The starting design was a 119-residue nanobody that sat against strands and a neighbouring loop of its target, a single-strand binding protein family member from Bacillota, using all three CDRs and part of its framework. All structures and binding outcomes described here were computed, not measured.

Target sequence: MKLFMISGRIKDIRTRISATQRSFLNMHISSSDGASYEISISYEHVFDNRPLEVGDSVMAKGQIISHESEDASGEVHLSYEFIADHITRY

Starting nanobody: QLQLVESGGGLVQPGGSLRLSCEASGFTNNIVITYWYRQAPGKQRELVAFISVDGITNYADSVKGRFTISRDNAKNTVYLQMNSLRPEDTAIYYCVTRARRGGTDYAYWGKGTPVTVSS

Structure prediction before any mutation:
């Protein structure tokens, strides 16, 4: 199990509907060291008096989920997602 | 000038029905998704239902089978039909719409419409 905790400023937000018909916010967060991270959070985990917006300073934590797929030649491919289960605004 | 206006709230007896409306004005084919949230006194705001621009819907478990979200594109209005209302459905109901501008989705809030379910 890989965990993350990332803080920074939200640069953009896109809504995504998953195959199981759940709503996610996909967002890019820019940290003070110049790194950028793409983070997803389900709307079920955003329990604020206002929705997240571009320009918000946030700290996000959750799990890094790895995905393996095998192509027709038998080659395995890895990809990673940052899935937040908690986000806090400053 | 972008606005969301909720209406249709009020006082109703348990087992009754209400239909909430969320009328959007100033939006031009850039709405991505509309949510209904509710907040009871002293409680956190919770998601009730959503409807995407493509017509995909979802509901909180607590309202599934009793509430129906729908949209009338000609009127730019989203509805929440609330049937079999219970006292625990008492809350202020807010519509929240995300609309895309410049490649990002911005949230717009309604003022809220109060619903009271009481004998």
């Amino acid at each position: 199990m890989k965990l993350f905790m990332i803080s920074g400023r939200i640069k953009d937000i896109r809504t995504r509907i998953s195959a199981t018909q759940r709503s996610f916010l996909n967002m890019h967060i820019s940290s003070s060291d110049g790194a950028s991270y793409e983070i997803s959070i389900s709307y079920e985990h955003v329990f604020d008096n206002r929705p997240l917006e571009v320009g918000d300073s946030v700290m996000a934590k959750g799990q890094i989920i790895s995905h393996e797929s095998e192509d027709a030649s038998g080659e395995v491919h890895l990809s990673y997602e940052f899935i937040a289960d908690h986000i806090t605004r400053y | 000038q972008l606005q969301l206006v909720e209406s249709g709230g009020g006082l109703v007896q348990p087992g009754g029905s209400l239909r909430l409306s969320c009328e959007a004005s100033g939006f031009t084919n850039n709405i991505v998704i509309t949510y209904w949230y509710r907040q009871a006194p002293g409680k956190q705001r919770e998601l009730v239902a959503f409807i995407s621009v493509d017509g995909i819907t979802n509901y909180a478990d607590s309202v599934k089978g009793r509430f129906t979200i729908s949209r009338d594109n000609a009127k730019n209005t989203v509805y929440l039909q609330m049937n079999s209302l219970r006292p625990e459905d008492t809350a202020i109901y807010y519509c929240v719409t995300r609309a895309r501008r410049g490649g990002t989705d911005y949230a717009y809030w309604g003022k809220g419409t109060p619903v009271t379910v009481s004998s």

With each chain numbered sequentially, CDR1 lay against target Thr15, Ser23 and Tyr43, and CDR2 against target Ile17 and Gln21 to Ser23. CDR3 reached from the target's Asp12–Thr15 strand to its Pro51–Val54 loop segment, while framework residues covered target Tyr43 and Asn49 to Pro51.

The first mutant, p.Asp105Ile, replaced a CDR3 aspartate that paired backbone to backbone with target Ile13, lay against target Arg14, and hydrogen-bonded to both the backbone and side chain of target Thr15. For predicted binding, the mutation was severely detrimental. No reliable pose emerged, plausibly because a hydrocarbon side chain cannot accept those bonds from the threonine.

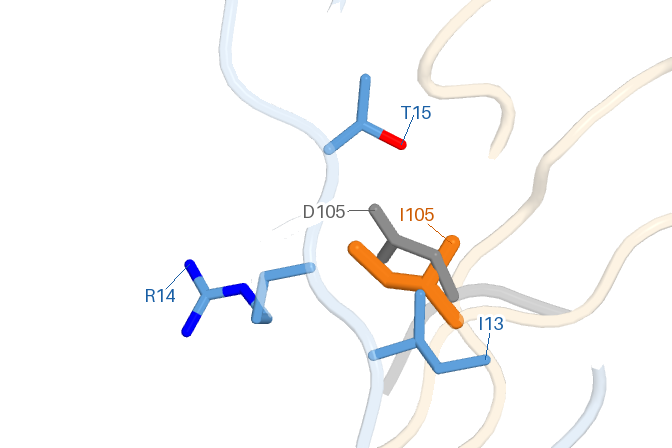
The p.Asp105Ile site beside target Ile13, Arg14 and Thr15, with the old side chain gray, the new one orange and target residues blue. Throughout, dashed lines are the polar contacts of just the one model drawn; some don't hold up in repeat predictions, and the text doesn't count them.

In p.Thr104Val, the outgoing CDR3 threonine had touched target Asp12 and Val54 and hydrogen-bonded to the backbone of target Ile13. Following this mutation, computed binding was reduced, and the nanobody's placement became uncertain. Valine has nearly the shape of threonine but no hydroxyl, which suggested that the polar group mattered.

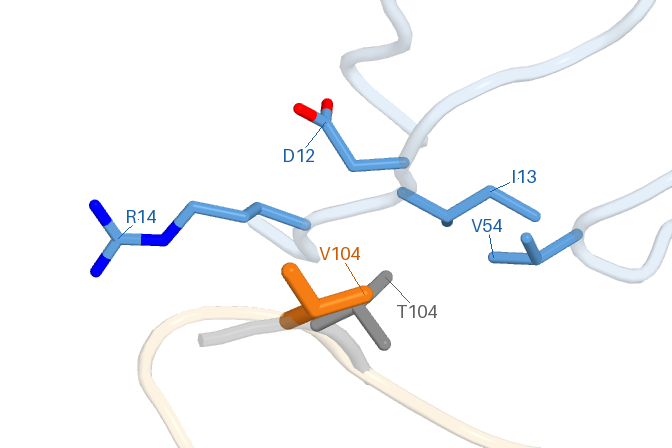
The p.Thr104Val site with target Asp12, Ile13, Arg14 and Val54.

The mutation p.Ile56Ser shortened a CDR2 side chain that rested on target Ile17 and Gln21. Where it was made, expected affinity was roughly preserved, and the starting design remained the template, the best design so far. Serine found no lasting partner, and two contacts elsewhere lapsed: binder Arg45 packing with target Asn49, and the hydrogen bond from binder Arg98 to target Tyr43. The isoleucine's packing apparently contributed little.

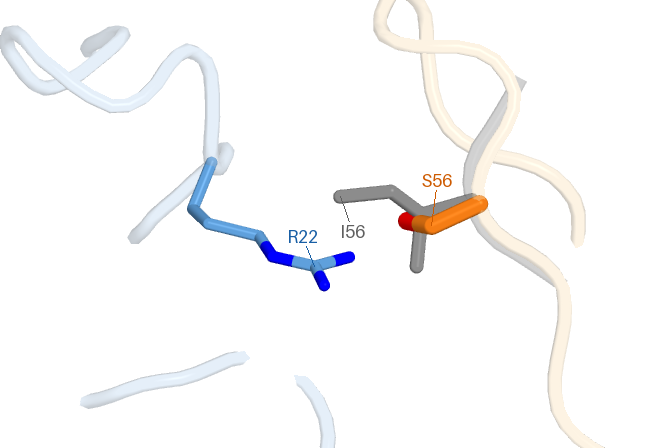
The p.Ile56Ser site near target Arg22.

The double mutant p.Phe50His + p.Asp105Tyr altered both a CDR2 ring touching target Ile17, Arg22 and Ser23 and the aspartate bonded to target Thr15. The pair was highly detrimental to modelled binding and gave no trustworthy pose. Losing the aspartate could have sufficed, but the histidine's effect could not be separated.

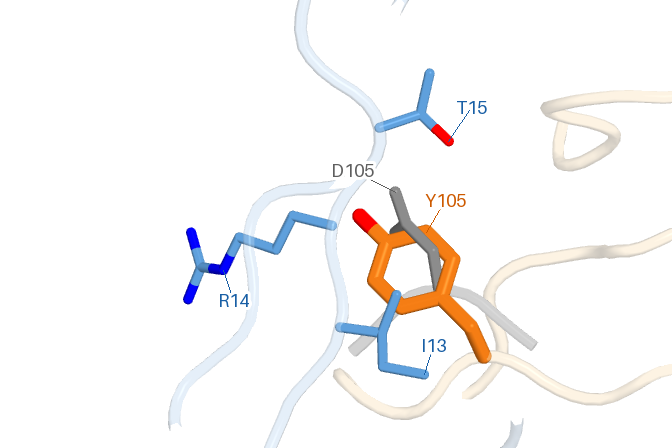
The p.Asp105Tyr site with target Ile13, Arg14 and Thr15.

In CDR1, p.Val32Leu lengthened a side chain that leaned on target Thr15. After this change, predicted binding was enhanced, and the mutant became the template. Leucine kept the same partner, but the nanobody shifted. Binder Tyr35 gained target Pro51, and binder Tyr37 gained target Asn49 and Arg50. Meanwhile, binder Phe50 left target Ile17 and Ser23, and binder Arg45 stopped packing against target Asn49. The benefit may have come from seating the tyrosines on the target loop.

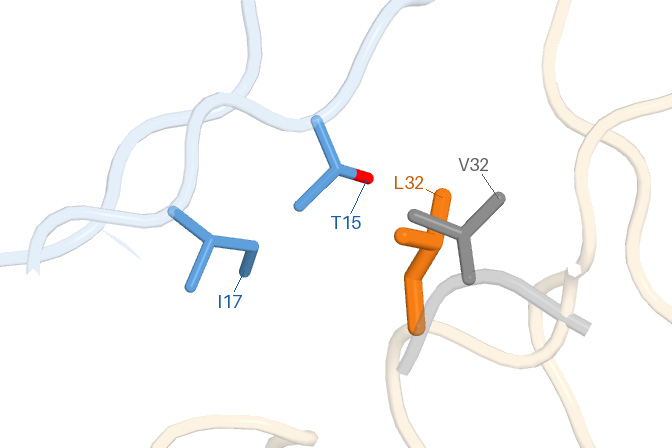
The p.Val32Leu site with target Thr15 and Ile17.

On this template, p.Arg100Lys exchanged a CDR3 arginine that now hydrogen-bonded to the backbone of target Thr15. With lysine in place, computed affinity fell sharply, and no dependable pose was found. Positive charge alone evidently could not substitute for arginine, although the contacts did not explain so large a loss.

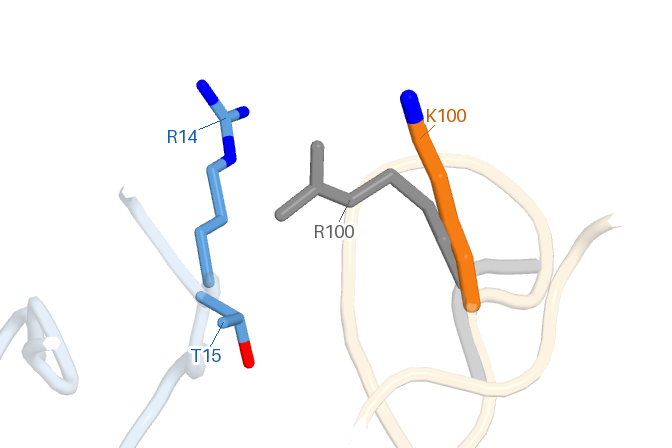
The p.Arg100Lys site with target Arg14 and Thr15.

The mutant p.Asp105Met returned to the aspartate, which retained its hydrogen bonds and now lay against both target Ile13 and Arg14. For predicted binding, methionine was strongly detrimental. The complex was poorly defined, suggesting that a flexible nonpolar chain could not stand in for the carboxylate either.

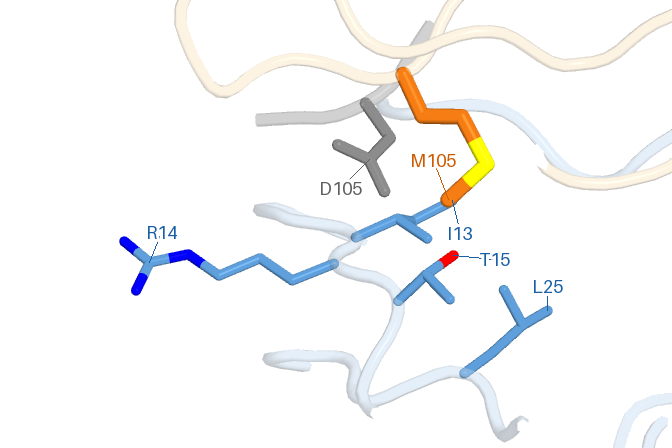
The p.Asp105Met site with target Ile13, Arg14, Thr15 and Leu25.

With p.Asp105Gln, a polar amide replaced the same aspartate on the target's Ile13–Thr15 stretch. Following the mutation, modelled binding was greatly reduced, again without a settled pose. Glutamine can form hydrogen bonds, so the site probably required aspartate's shorter reach, its negative charge beside target Arg14, or both.

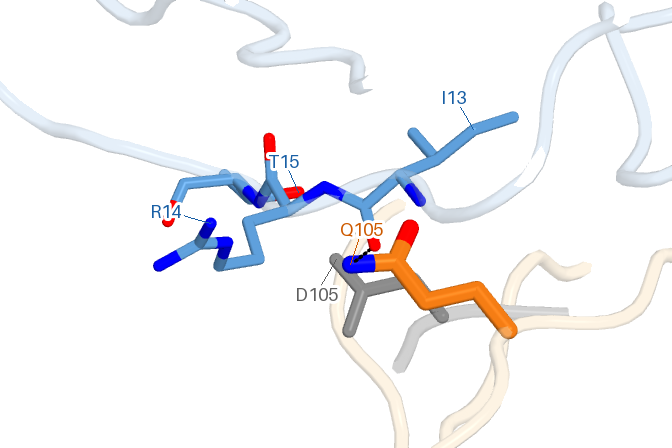
The p.Asp105Gln site with target Ile13, Arg14 and Thr15.

Next, p.Arg98Ile replaced a CDR3 arginine that hydrogen-bonded to the backbone of target Leu52. Where isoleucine was introduced, expected affinity dropped steeply. The nanobody could not be placed reliably, perhaps because the short, branched side chain offered neither the reach nor a donor for that bond.

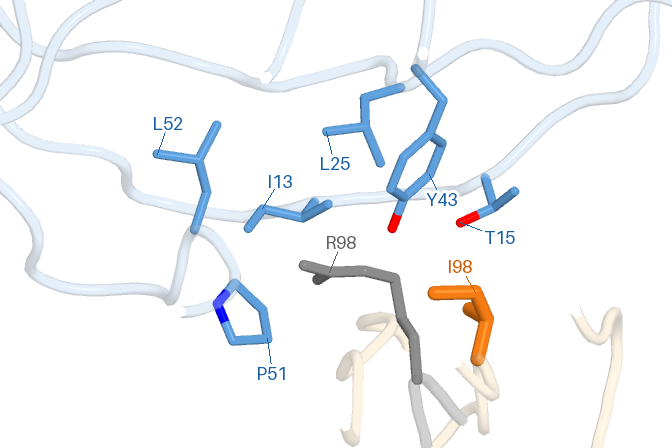
The p.Arg98Ile site with target Ile13, Thr15, Leu25, Tyr43, Pro51 and Leu52.

The mutation p.Arg98Tyr exchanged the same partner of target Leu52 for an aromatic residue. It was beneficial for computed binding and joined Leu32 in the template. Tyrosine kept the hydrogen bond and added packing against target Leu25 and Pro51, although binder Leu32 lost touch with target Thr15. A ring with a polar tip seemed well suited to a nonpolar patch bordered by exposed backbone.

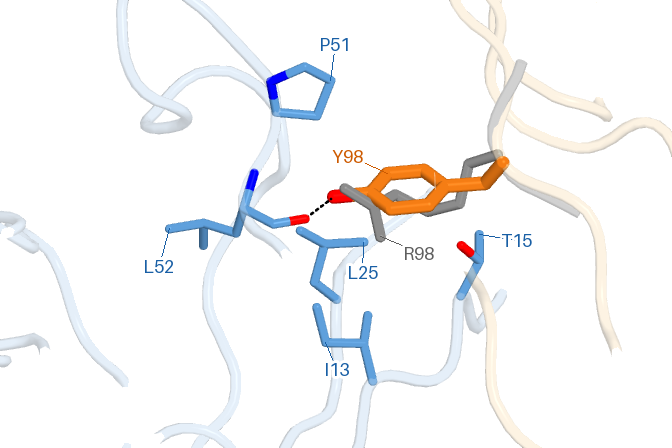
The p.Arg98Tyr site with target Ile13, Thr15, Leu25, Pro51 and Leu52.

The mutant p.Tyr98Trp enlarged the ring that contacted target Leu25, Pro51 and Leu52. After this substitution, predicted binding was much reduced, and no convincing pose remained. The indole may have been too broad for the site, or its donor misplaced for the target backbone.

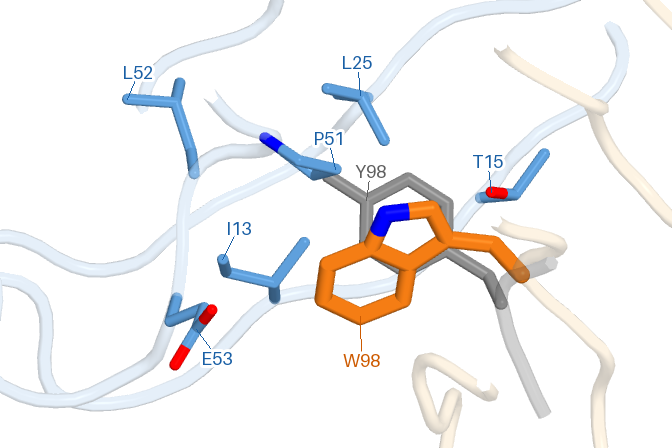
The p.Tyr98Trp site with target Ile13, Thr15, Leu25 and Pro51 to Glu53.

In p.Val96Leu + p.Tyr98Phe, both outgoing CDR3 residues had touched target Pro51, and the tyrosine had also engaged target Leu25 and Leu52. With both mutations made, modelled affinity fell far below the template's, leaving the pose unresolved. Loss of the tyrosine hydroxyl was a plausible cause, but crowding by leucine could not be excluded.

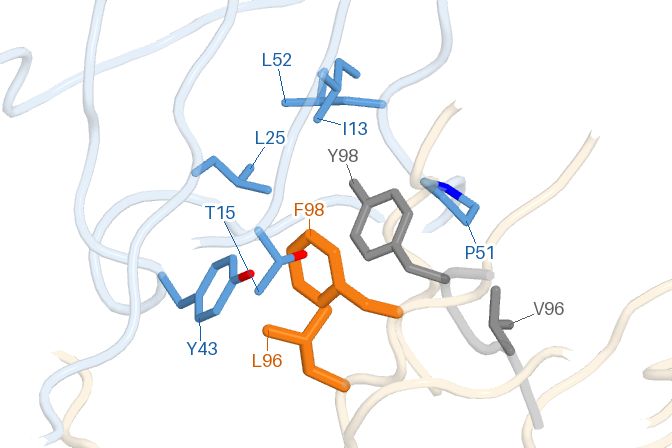
The p.Val96Leu + p.Tyr98Phe sites with target Ile13, Thr15, Leu25, Tyr43, Pro51 and Leu52.

In CDR2, p.Asp54Ala trimmed an aspartate lying against target Ile17. For predicted binding, the mutation was essentially neutral, and it was not retained. Alanine kept that contact, and binder Ser52 gained a hydrogen bond to target Ser23. This carboxylate appeared dispensable on this template.

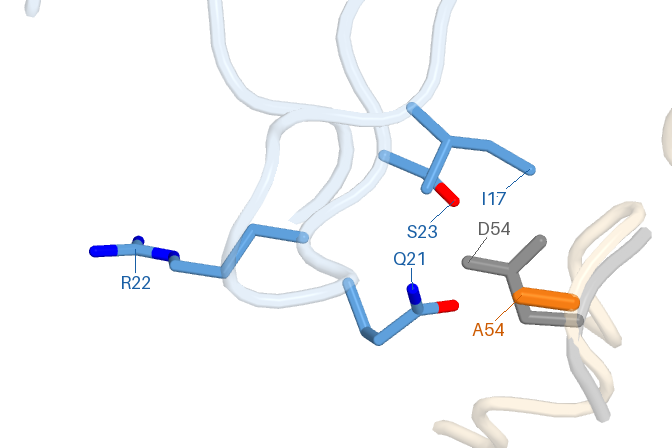
The p.Asp54Ala site with target Ile17, Gln21, Arg22 and Ser23.

The mutation p.Ala107Val added bulk to a CDR3 residue touching target Glu53. Following it, computed binding was practically unaltered, so the template kept alanine. Valine reached target Pro51 as well as Glu53, implying that there was room here but that extra contact alone brought little.

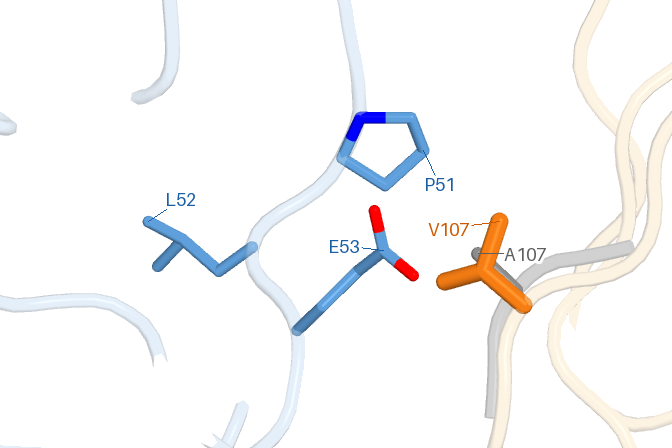
The p.Ala107Val site with target Pro51, Leu52 and Glu53.

With p.Tyr98Leu, an aliphatic chain replaced the ring that lay on target Leu25 and Pro51 and bonded to target Leu52. Where this change was made, expected affinity declined drastically, and the pose was indeterminate. As with isoleucine, hydrophobicity alone seemed insufficient without the reach and hydrogen bonding shared by arginine and tyrosine.

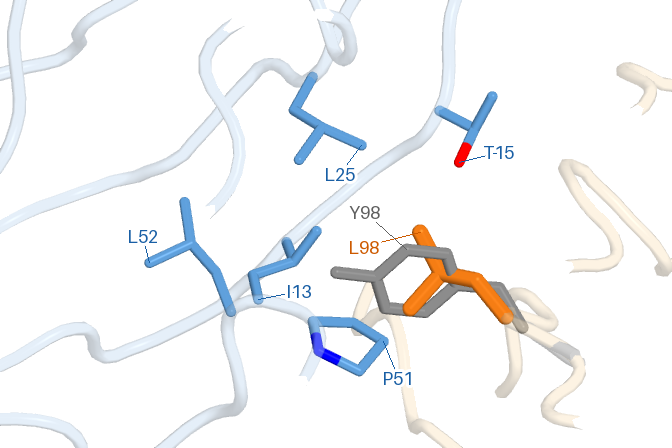
The p.Tyr98Leu site with target Ile13, Thr15, Leu25, Pro51 and Leu52.

The mutant p.Arg100Ser + p.Ala107Pro replaced the arginine bonded to the backbone of target Thr15 and the alanine beside target Glu53. Together they were beneficial for predicted binding, and both were kept. Serine made no persistent contact, while proline lay against target Pro51 and Glu53. Binder Leu32 regained target Thr15, and binder Asp54 gained a hydrogen bond to the backbone of target Ser23. Proline may have stiffened CDR3, and a small serine may have avoided a penalty that lysine paid near target Arg14, but neither mutation could be credited alone.

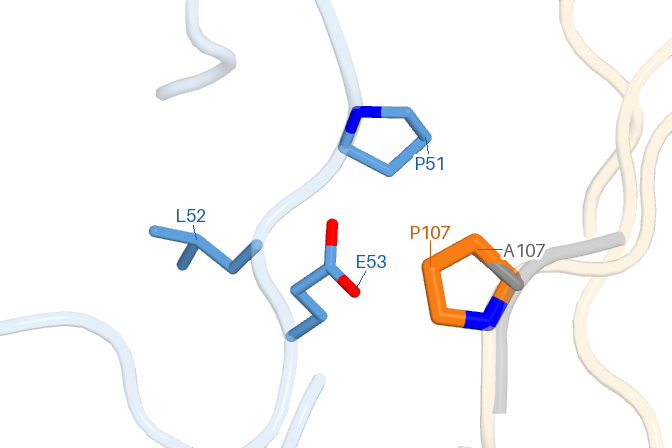
The p.Ala107Pro site with target Pro51, Leu52 and Glu53.

The best design overall thus carried p.Val32Leu + p.Arg98Tyr + p.Arg100Ser + p.Ala107Pro. Its predicted binding was far better than that of the starting design, although its modelled interface was only moderately certain.

Final nanobody: QLQLVESGGGLVQPGGSLRLSCEASGFTNNILITYWYRQAPGKQRELVAFISVDGITNYADSVKGRFTISRDNAKNTVYLQMNSLRPEDTAIYYCVTYASRGGTDYPYWGKGTPVTVSS

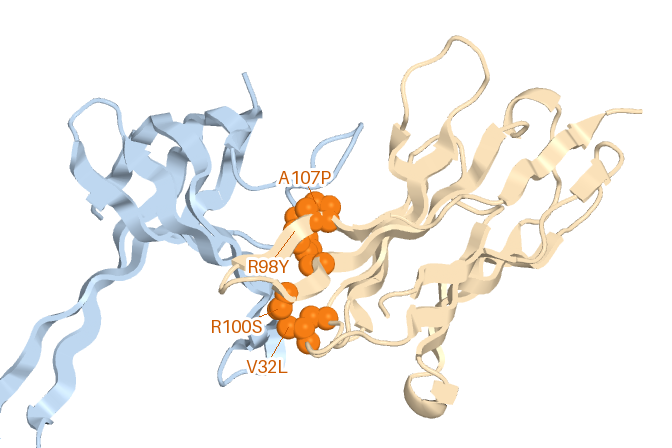
The final complex, with the target pale blue, the binder pale orange and the side chains that differ from the start as orange spheres.

Overall, the predictions favored a binder whose CDR3 gripped both the target's Asp12–Thr15 strand and its loop around Pro51. On the strand, they favored short polar side chains: binder Asp105 for hydrogen bonds to target Thr15, and binder Thr104 beside the backbone of target Ile13. At binder position 98, they preferred tyrosine, which covered target Leu25 and Pro51 while bonding to the backbone of target Leu52. Leucine was favored at binder position 32, as was the pairing of Ser100 with Pro107, in a pose where binder Tyr35, Tyr37, Val96 and Trp109 also gathered around target Pro51.

Binder positions 54 and 56 tolerated smaller residues. The changes to avoid, by these predictions, were replacing binder Asp105, removing the hydroxyl at position 104, introducing lysine at 100, and placing an aliphatic residue or tryptophan at 98.